# An antibody Fv against a Rhizobium DUF6894 domain-containing protein

Target, the DUF6894 domain-containing protein from Rhizobium: MKRFFFNIREGDDLIEDPDGTLLSDLTSAISEANGAARELLAAEIRNGGSADGRSIEIVDETRTVVAVIALRSIVAGQ

Starting Fv, numbered sequentially along each chain: VH: QVQLVQSGAEVKKPGSSVKVSCKASGGDFRNFIISWVRQAPGQGLEWMGGIIPRYGTTNYAQKFQGRVTITADESTSTAYMELSSLRSEDTAVYYCARSKPVFPSAFDIWGQGTMVTVSS VL: DIQMTQSPSTLSASVGDRVTITCRASRDNYNYFAWYQQKPGKAPKLLIYLASRLQSGVPSRFSGSGSGTEFTLTISSLQPDDFATYYCQQSDLKNTYTFGGGTKVEIK

Predicted complex (target, then binder):
Amino acid sequence: MKRFFFNIREGDDLIEDPDGTLLSDLTSAISEANGAARELLAAEIRNGGSADGRSIEIVDETRTVVAVIALRSIVAGQ
Amino acid sequence: QVQLVQSGAEVKKPGSSVKVSCKASGGDFRNFIISWVRQAPGQGLEWMGGIIPRYGTTNYAQKFQGRVTITADESTSTAYMELSSLRSEDTAVYYCARSKPVFPSAFDIWGQGTMVTVSS
Amino acid sequence: DIQMTQSPSTLSASVGDRVTITCRASRDNYNYFAWYQQKPGKAPKLLIYLASRLQSGVPSRFSGSGSGTEFTLTISSLQPDDFATYYCQQSDLKNTYTFGGGTKVEIK
């Protein structure tokens, strides 16, 4: 089990994950981030907005960004 | 380890107000989302509203709009819910719950609940 | 305004049974669904988020599935600790939240 942090970035604005999530590996963390991106995108659609410009940065325990999931890359309904 | 501890039980008269506190320990309180959920005796769960402490941004269920005020104090890591114009139907256990910005709908940490009894 | 129909309202089962609880939403909110367990006198506990993701520390006998407007919580082999009330939850259009009416799982 490894701890991953799921930060929300829009330009220079960063909202950091306050305590992270224990997951088995990076593949699991990417799956988690895709789910998070879909939820955030769905909220934007419900409010008539656009999700462009936001991303989820997956950060490991060494504070290294190990993956980035752009919200605009998510196909609705997945 | 994140924990939420709520203020003690209250007995109130109709027409008065109640203010319940929810103190967080652990984690970065500013990046929590704090929601308030109530449960009348023998009934289900009802979301009332929430706050993002970093921004002071609030959102309220339409049913409670105008009667509920949710606030947060970053210096004490404490959220508050105030419900005004109390009626007997407001008798319930009031919970605070935390979610994270990345999964705002997943209430993964809950306070112990605060019983509010409204009676004449 | 999302209306949630959770069924059944009460379910009698024996240890070892497979238990399925269903929630139907009045409209599709693009896959957000969570499931909570609550025991008498206790706060709810998150079991499942994003319809199918198991919360850390929750036994693997719990699983969630579904999409669109119909979602299920399944307990593959009911244990004594699982006698409780279960609630589903979905996001509203205004980023507010609606819970189902609950399913009480009782000893048969």
């Amino acid at each position: 089990m490894k701890r991953f942090f799921f930060n929300i970035r829009e330009g220079d604005d960063l909202i950091e994950d306050p305590d992270g999530t224990l997951l088995s590996d990076l593949t699991s963390a990417i799956s988690e981030a895709n789910g998070a991106a879909r939820e955030l995108l769905a909220a934007e659609i419900r409010n008539g907005g656009s999700a462009d410009g936001r991303s989820i940065e997956i950060v490991d325990e060494t504070r290294t960004v190990v993956a980035v999931i752009a919200l605009r890359s998510i196909v609705a309904g997945q | 380890q994140v924990q939420l501890v709520q203020s003690g039980a209250e007995v109130k008269k109709p027409g008065s107000s109640v203010k319940v506190s929810c103190k967080a320990s652990g984690g970065d309180f500013r990046n929590f989302i704090i929601s308030w959920v109530r449960q009348a005796p023998g009934q289900g769960l009802e979301w009332m509203g929430g706050i993002i402490p970093r921004y002071g941004t609030t959102n309220y269920a339409q049913k409670f709009q105008g009667r509920v005020t949710i606030t947060a104090d970053e210096s004490t890591s404490t959220a508050y819910m105030e419900l005004s114009s109390l009626r007997s139907e407001d008798t319930a256990v009031y919970y605070c719950a935390r979610s994270k910005p990345v999964f705002p709908s997943a209430f993964d940490i809950w306070g112990q609940g605060t019983m509010v009894t409204v009676s004449s | 305004d999302i209306q949630m129909t959770q069924s059944p309202s009460t379910l009698s089962a024996s240890v070892g049974d497979r238990v399925t609880i269903t929630c139907r939403a009045s409209r599709d909110n693009y896959n957000y669904f969570a499931w909570y367990q609550q025991k008498p006198g206790k706060a709810p506990k998150l079991l499942i988020y994003l319809a199918s993701r198991l919360q850390s520390g929750v036994p693997s006998r719990f699983s969630g599935s579904g999409s669109g407007t119909e979602f299920t919580l399944t307990i593959s082999s009911l244990q004594p600790d699982d006698f409780a009330t279960y609630y589903c939850q979905q996001s509203d259009l205004k980023n507010t939240y609606t819970f189902g009416g609950g399913t009480k799982v009782e000893i048969k």

All structures and changes in binding described here were predicted, not measured.

## CDR-H3 and its neighboring loops

The first mutant combined heavy-chain S to G at position 99 and P to L at position 101 with light-chain L to P at position 93. S99 had no steady contact, P101 lay against target I15, and L93 against target R46. Basically, the trio pushed predicted binding far below that of the starting design, which remained the reference. No reliable pose emerged. Each mutation altered backbone freedom in a CDR3 loop, so loop shape may have suffered.

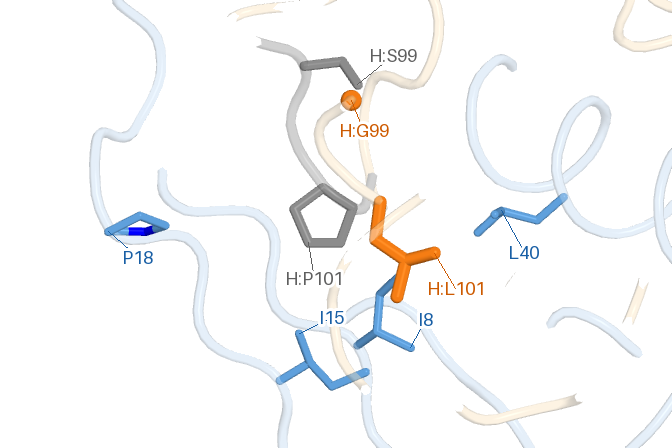
Heavy-chain P101L and S99G near target I8, I15, P18 and L40, with old side chains gray, new ones orange and target residues blue. Dashes in these pictures mark polar contacts in a single prediction; the text goes by what most predictions agree on, which may be fewer bonds.

Next came heavy-chain N to D at position 31 and P to Y at position 104, with light-chain N to V at position 29. N31 had hydrogen-bonded to the target's E16 backbone and touched P18, P104 had rested on target E39, and the N29 backbone had bonded to target R46. Under these mutations, computed affinity fell steeply, and they were dropped. The complex could not be placed with confidence. An aspartate beside an acidic target loop was one suspect among three.

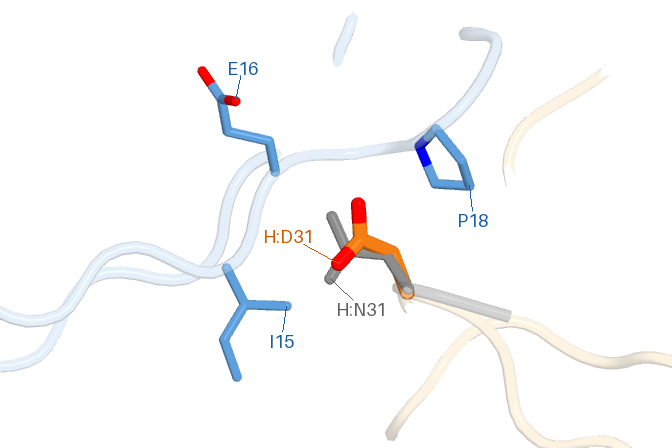
Heavy-chain N31D, laid onto the reference pose, with target I15, E16 and P18.

Light-chain S to T at position 91 changed a CDR-L3 residue that only grazed target R46. This variant was predicted to bind about equally well and was not kept. Threonine also just brushed R46, so its extra methyl apparently found little to do.

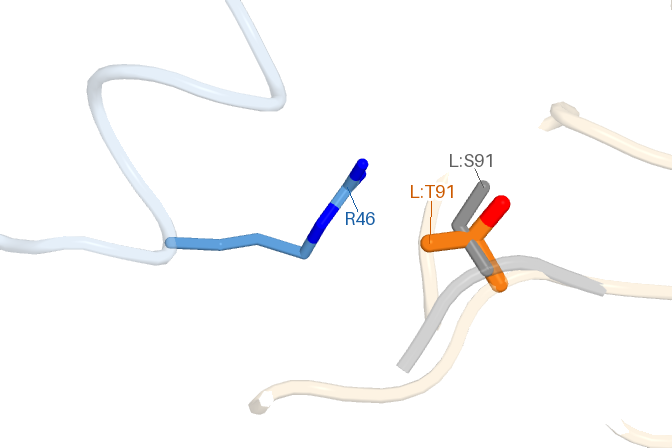
Light-chain S91T beside target R46.

Heavy-chain K to Y at position 100 replaced a CDR-H3 lysine that formed salt bridges with target D17 and D19, packed against D17 and P18, and hydrogen-bonded to T21 and the G20 backbone. The mutant was modelled as far looser than the reference, with no dependable pose, and lysine stayed. Its ammonium group had sat among carboxylates and other oxygen acceptors, which a neutral ring probably could not satisfy.

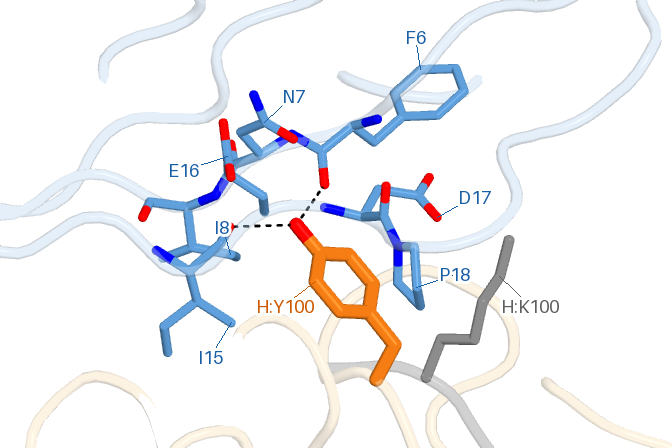
Heavy-chain K100Y with target F6, I8, I15, D17 and P18.

## The heavy chain on the target's loop and helix

Three heavy-chain mutations followed: D to I at position 28, F to H at position 103 and S to T at position 105. D28 had touched target P18, F103 had lain on E32 and A36 of the target helix, and S105 had hydrogen-bonded to target E39 through backbone and side chain. With these, the binder was predicted to grip better, and it became the reference.

I28 kept the P18 packing and added a backbone-to-backbone hydrogen bond there. H103 retained the ring's contacts while bonding to both E32 and E39, and T105 kept serine's bonds while also packing on E39. Heavy-chain N31 gained contact with target I15, and P101 with P18. Shedding a negative charge and offering the glutamates a polar ring both made chemical sense, but no mutation could be credited alone.

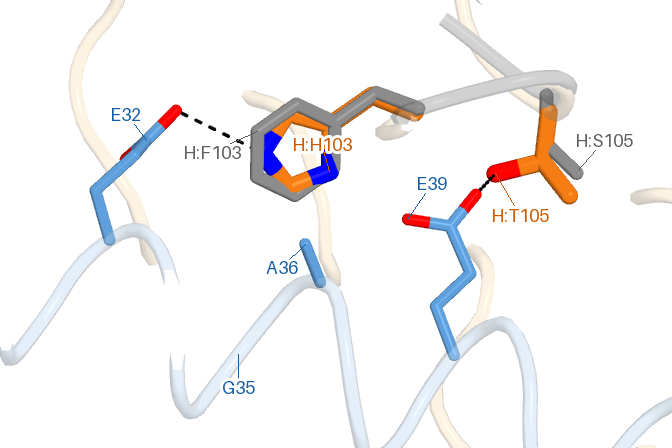
Heavy-chain F103H and S105T against target E32, G35, A36 and E39.

The next mutant carried heavy-chain I to T at position 28, P to L at position 104 and T back to S at position 105. I28 had held target P18, P104 had covered target E39 and L40, and T105 had bonded to E39. In the prediction, this binder appeared to bind much less tightly, lacked a credible pose, and was set aside. Serine had been tolerated at 105 before, so losing the proline seemed a likelier cause, though it was not isolated.

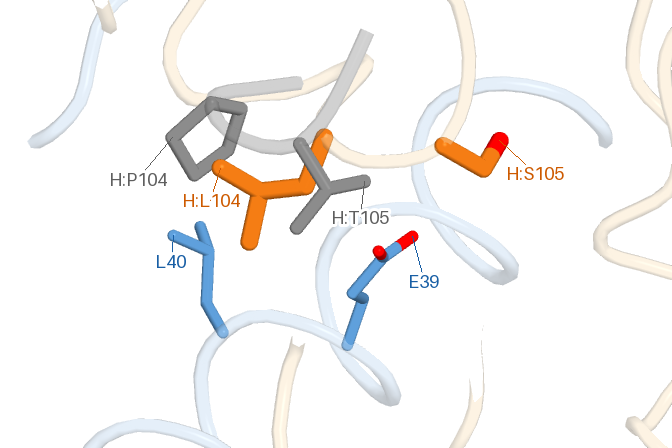
Heavy-chain P104L and T105S with target E39 and L40.

Heavy-chain F to Q at position 32 removed a CDR-H1 ring from against target P18. Basically, it moved predicted binding nowhere, and the reference stood. Glutamine still packed on P18; the heavy-chain V2 backbone gained a hydrogen bond to target D19, while K100 lost its P18 contact. The position apparently did not require an aromatic.

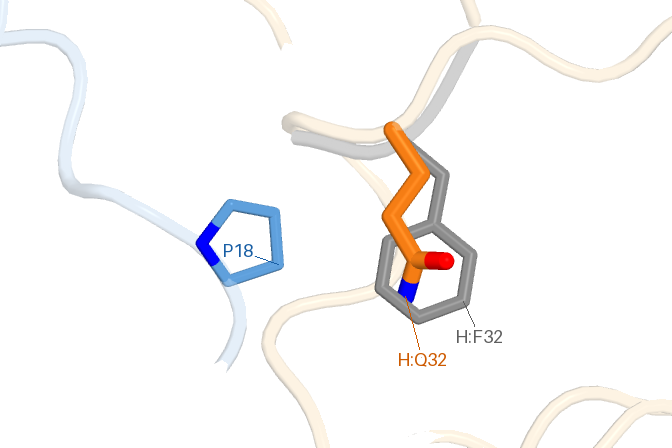
Heavy-chain F32Q beside target P18.

Heavy-chain K to Y at position 100 then returned, alongside V to W at position 102 and I to Y at position 109. K100 had engaged the target loop around D17 and D19, V102 had nestled against target F6 and I8, and I109 had scarcely reached D19. Under this set, computed affinity dropped sharply, no trustworthy pose was found, and nothing was kept. The tyrosine at 100 had been very costly alone, so little could be learned about the other two rings.

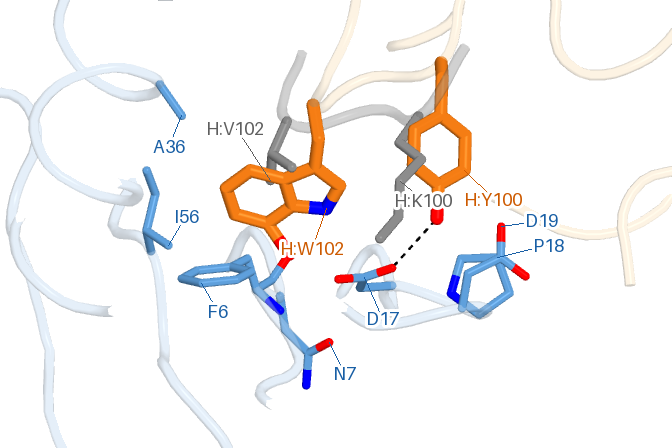
Heavy-chain V102W and K100Y with target F6, D17, P18, D19, A36 and I56.

Heavy-chain N to Y at position 31 replaced the asparagine that touched target I15 and bonded to the E16 backbone. This variant was predicted to bind worse and was discarded. Tyrosine spread over I15, E16 and P18 but lost the hydrogen bond. Heavy-chain I28 also lost its backbone bond to P18, and P101 its packing there, suggesting that the bulky ring disturbed its neighbors' fit.

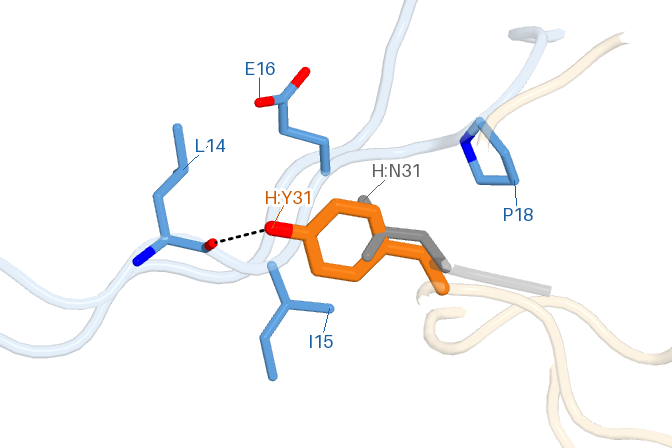
Heavy-chain N31Y with target L14, I15, E16 and P18.

## The light-chain surface and the core of CDR-H3

Three light-chain mutations came together: N to T at position 29, Y to V at position 30 and L to E at position 50. N29 had grazed target R46, Y30 had packed against it, and L50 had lain on target G35 and E39. The mutant was modelled as on par with the reference and was not adopted. E50 kept G35 and formed a salt bridge with target R38, but gave up E39. T29 made no steady contact, V30 only skimmed target A42 and R46, and heavy-chain P101 lost touch with P18. The new charge pair may have offset the lost packing.

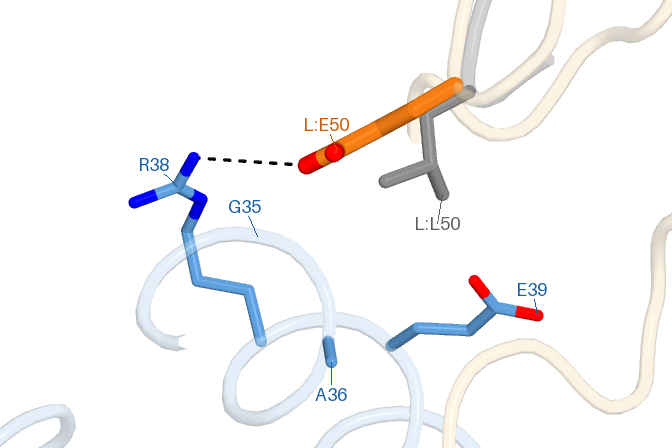
Light-chain L50E with target G35, A36, R38 and E39.

In heavy-chain CDR-H3, K to R at position 100 was joined by P to M at position 101 and T to Y at position 105. K100 had bridged target D17 and D19, P101 had touched target I15 and P18, and T105 had bonded to target E39. With these, the binder was predicted to grip far worse, had no convincing pose, and was rejected. Keeping a positive charge at 100 was not enough in this company, though arginine itself was never tested alone.

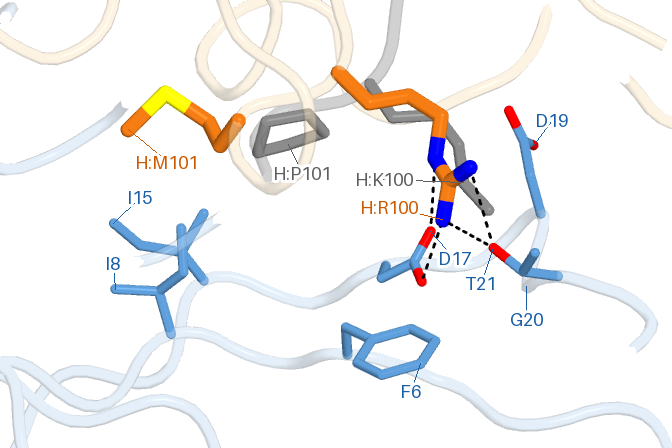
Heavy-chain K100R and P101M with target F6, I8, I15, D17, D19, G20 and T21.

Heavy-chain P to G at position 101 singled out that proline and its contacts with target I15 and P18. The binder appeared, by prediction, to bind far less tightly, and proline was retained. No firm pose remained. The ring probably supplied both packing and a stiff backbone next to K100, which would also fit the results with leucine and methionine.

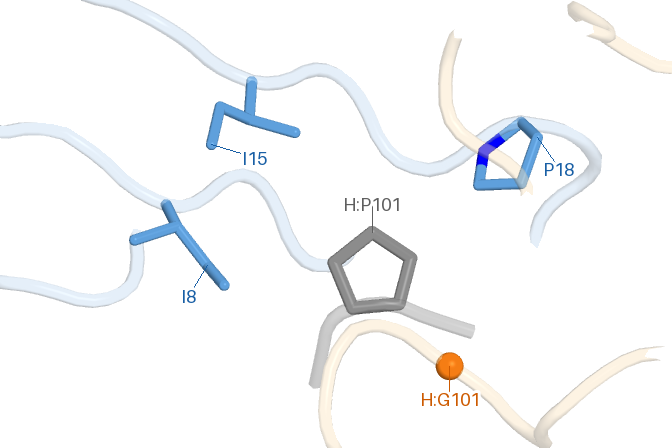
Heavy-chain P101G, laid onto the reference pose, with target I8, I15 and P18.

Light-chain S to L at position 56 changed a CDR-L2 residue that barely reached L22 on a target strand. Basically, it pushed predicted binding upward, and this mutant became the reference. Leucine packed against L22, while heavy-chain N31 picked up target P18 and light-chain Y32 picked up target R38. A longer, greasy side chain presumably covered hydrophobic surface that serine had left exposed.

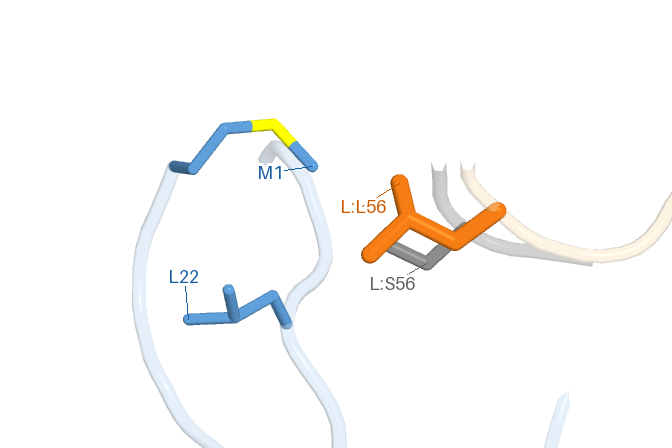
Light-chain S56L with target M1 and L22.

## Around target P18 and R46

Heavy-chain N to S at position 31 shortened the residue that lay on target I15 and P18 and bonded to the E16 backbone. Under this mutation, computed affinity moved downward, so asparagine stayed. Serine kept the bond and P18 but lost I15. Elsewhere, heavy-chain R54 lost a salt bridge to target D13 and light-chain Y32 lost R38, although heavy-chain I28 gained E16 packing and light-chain N29 a bond to R46. Taken with the tyrosine result, asparagine seemed to be the size that could both bond and pack.

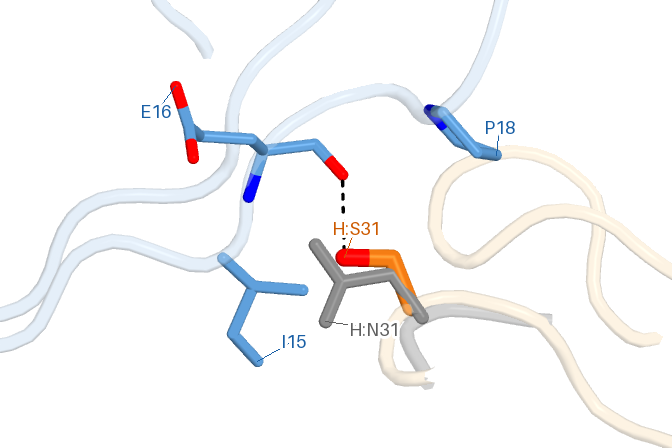
Heavy-chain N31S with target I15, E16 and P18.

Heavy-chain I to V at position 28 and K to F at position 100 were combined with light-chain S to F at position 91. I28 had held target P18, K100 had paired with target D17 and D19, and S91 by now hydrogen-bonded to target R46. This variant was predicted to bind far worse, gave no reliable pose, and was dropped. Losing the lysine was the likeliest explanation, although the other mutations may have contributed.

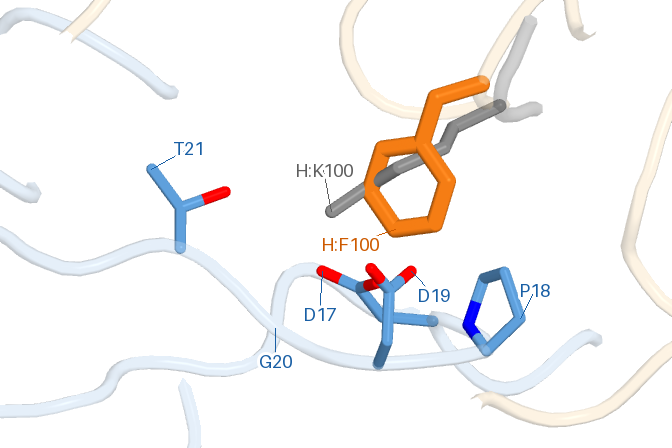
Heavy-chain K100F, laid onto the reference pose, with target D17, P18, D19, G20 and T21.

## What the target wants from a binder

The best design carried heavy-chain D28I, F103H and S105T with light-chain S56L. It was predicted to bind far better than the start, with a moderately confident interface.

Final Fv: VH: QVQLVQSGAEVKKPGSSVKVSCKASGGIFRNFIISWVRQAPGQGLEWMGGIIPRYGTTNYAQKFQGRVTITADESTSTAYMELSSLRSEDTAVYYCARSKPVHPTAFDIWGQGTMVTVSS VL: DIQMTQSPSTLSASVGDRVTITCRASRDNYNYFAWYQQKPGKAPKLLIYLASRLQLGVPSRFSGSGSGTEFTLTISSLQPDDFATYYCQQSDLKNTYTFGGGTKVEIK

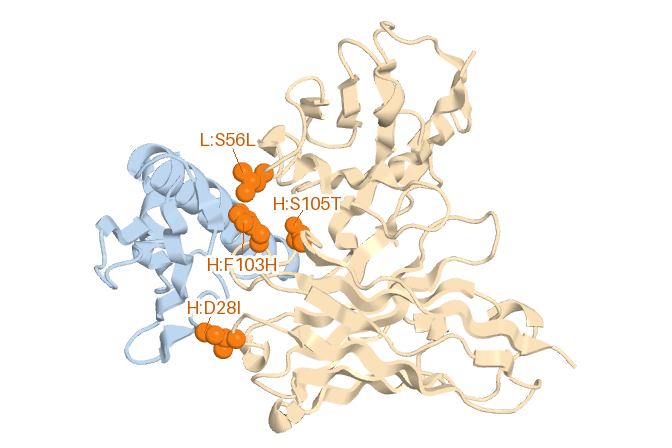
The whole final complex, with the target pale blue, the binder pale orange and side chains that differ from the start as orange spheres.

At the target's acidic loop, the predictions favored lysine at heavy-chain 100 to meet D17 and D19, supported by R98 and followed by a rigid proline at 101. They preferred asparagine at heavy-chain 31 to a larger or smaller residue, whereas 32 accepted either phenylalanine or glutamine.

On the target helix, they favored hydrogen-bond donors facing E32 and E39. Heavy-chain H103 and T105 supplied these, although their benefit was seen only together with I28 at target P18. Hydrophobic target patches suited aliphatic partners: light-chain L56 on L22 and, on the evidence of contacts, heavy-chain V102 on F6 and I8. The light-chain positions facing R38 and R46 tolerated several changes without predicted gain.

Above all, the predictions argued against an aromatic at heavy-chain 100 and against giving up P101. They also advised caution at P104, which was replaced only alongside other mutations, each time with a large computed loss.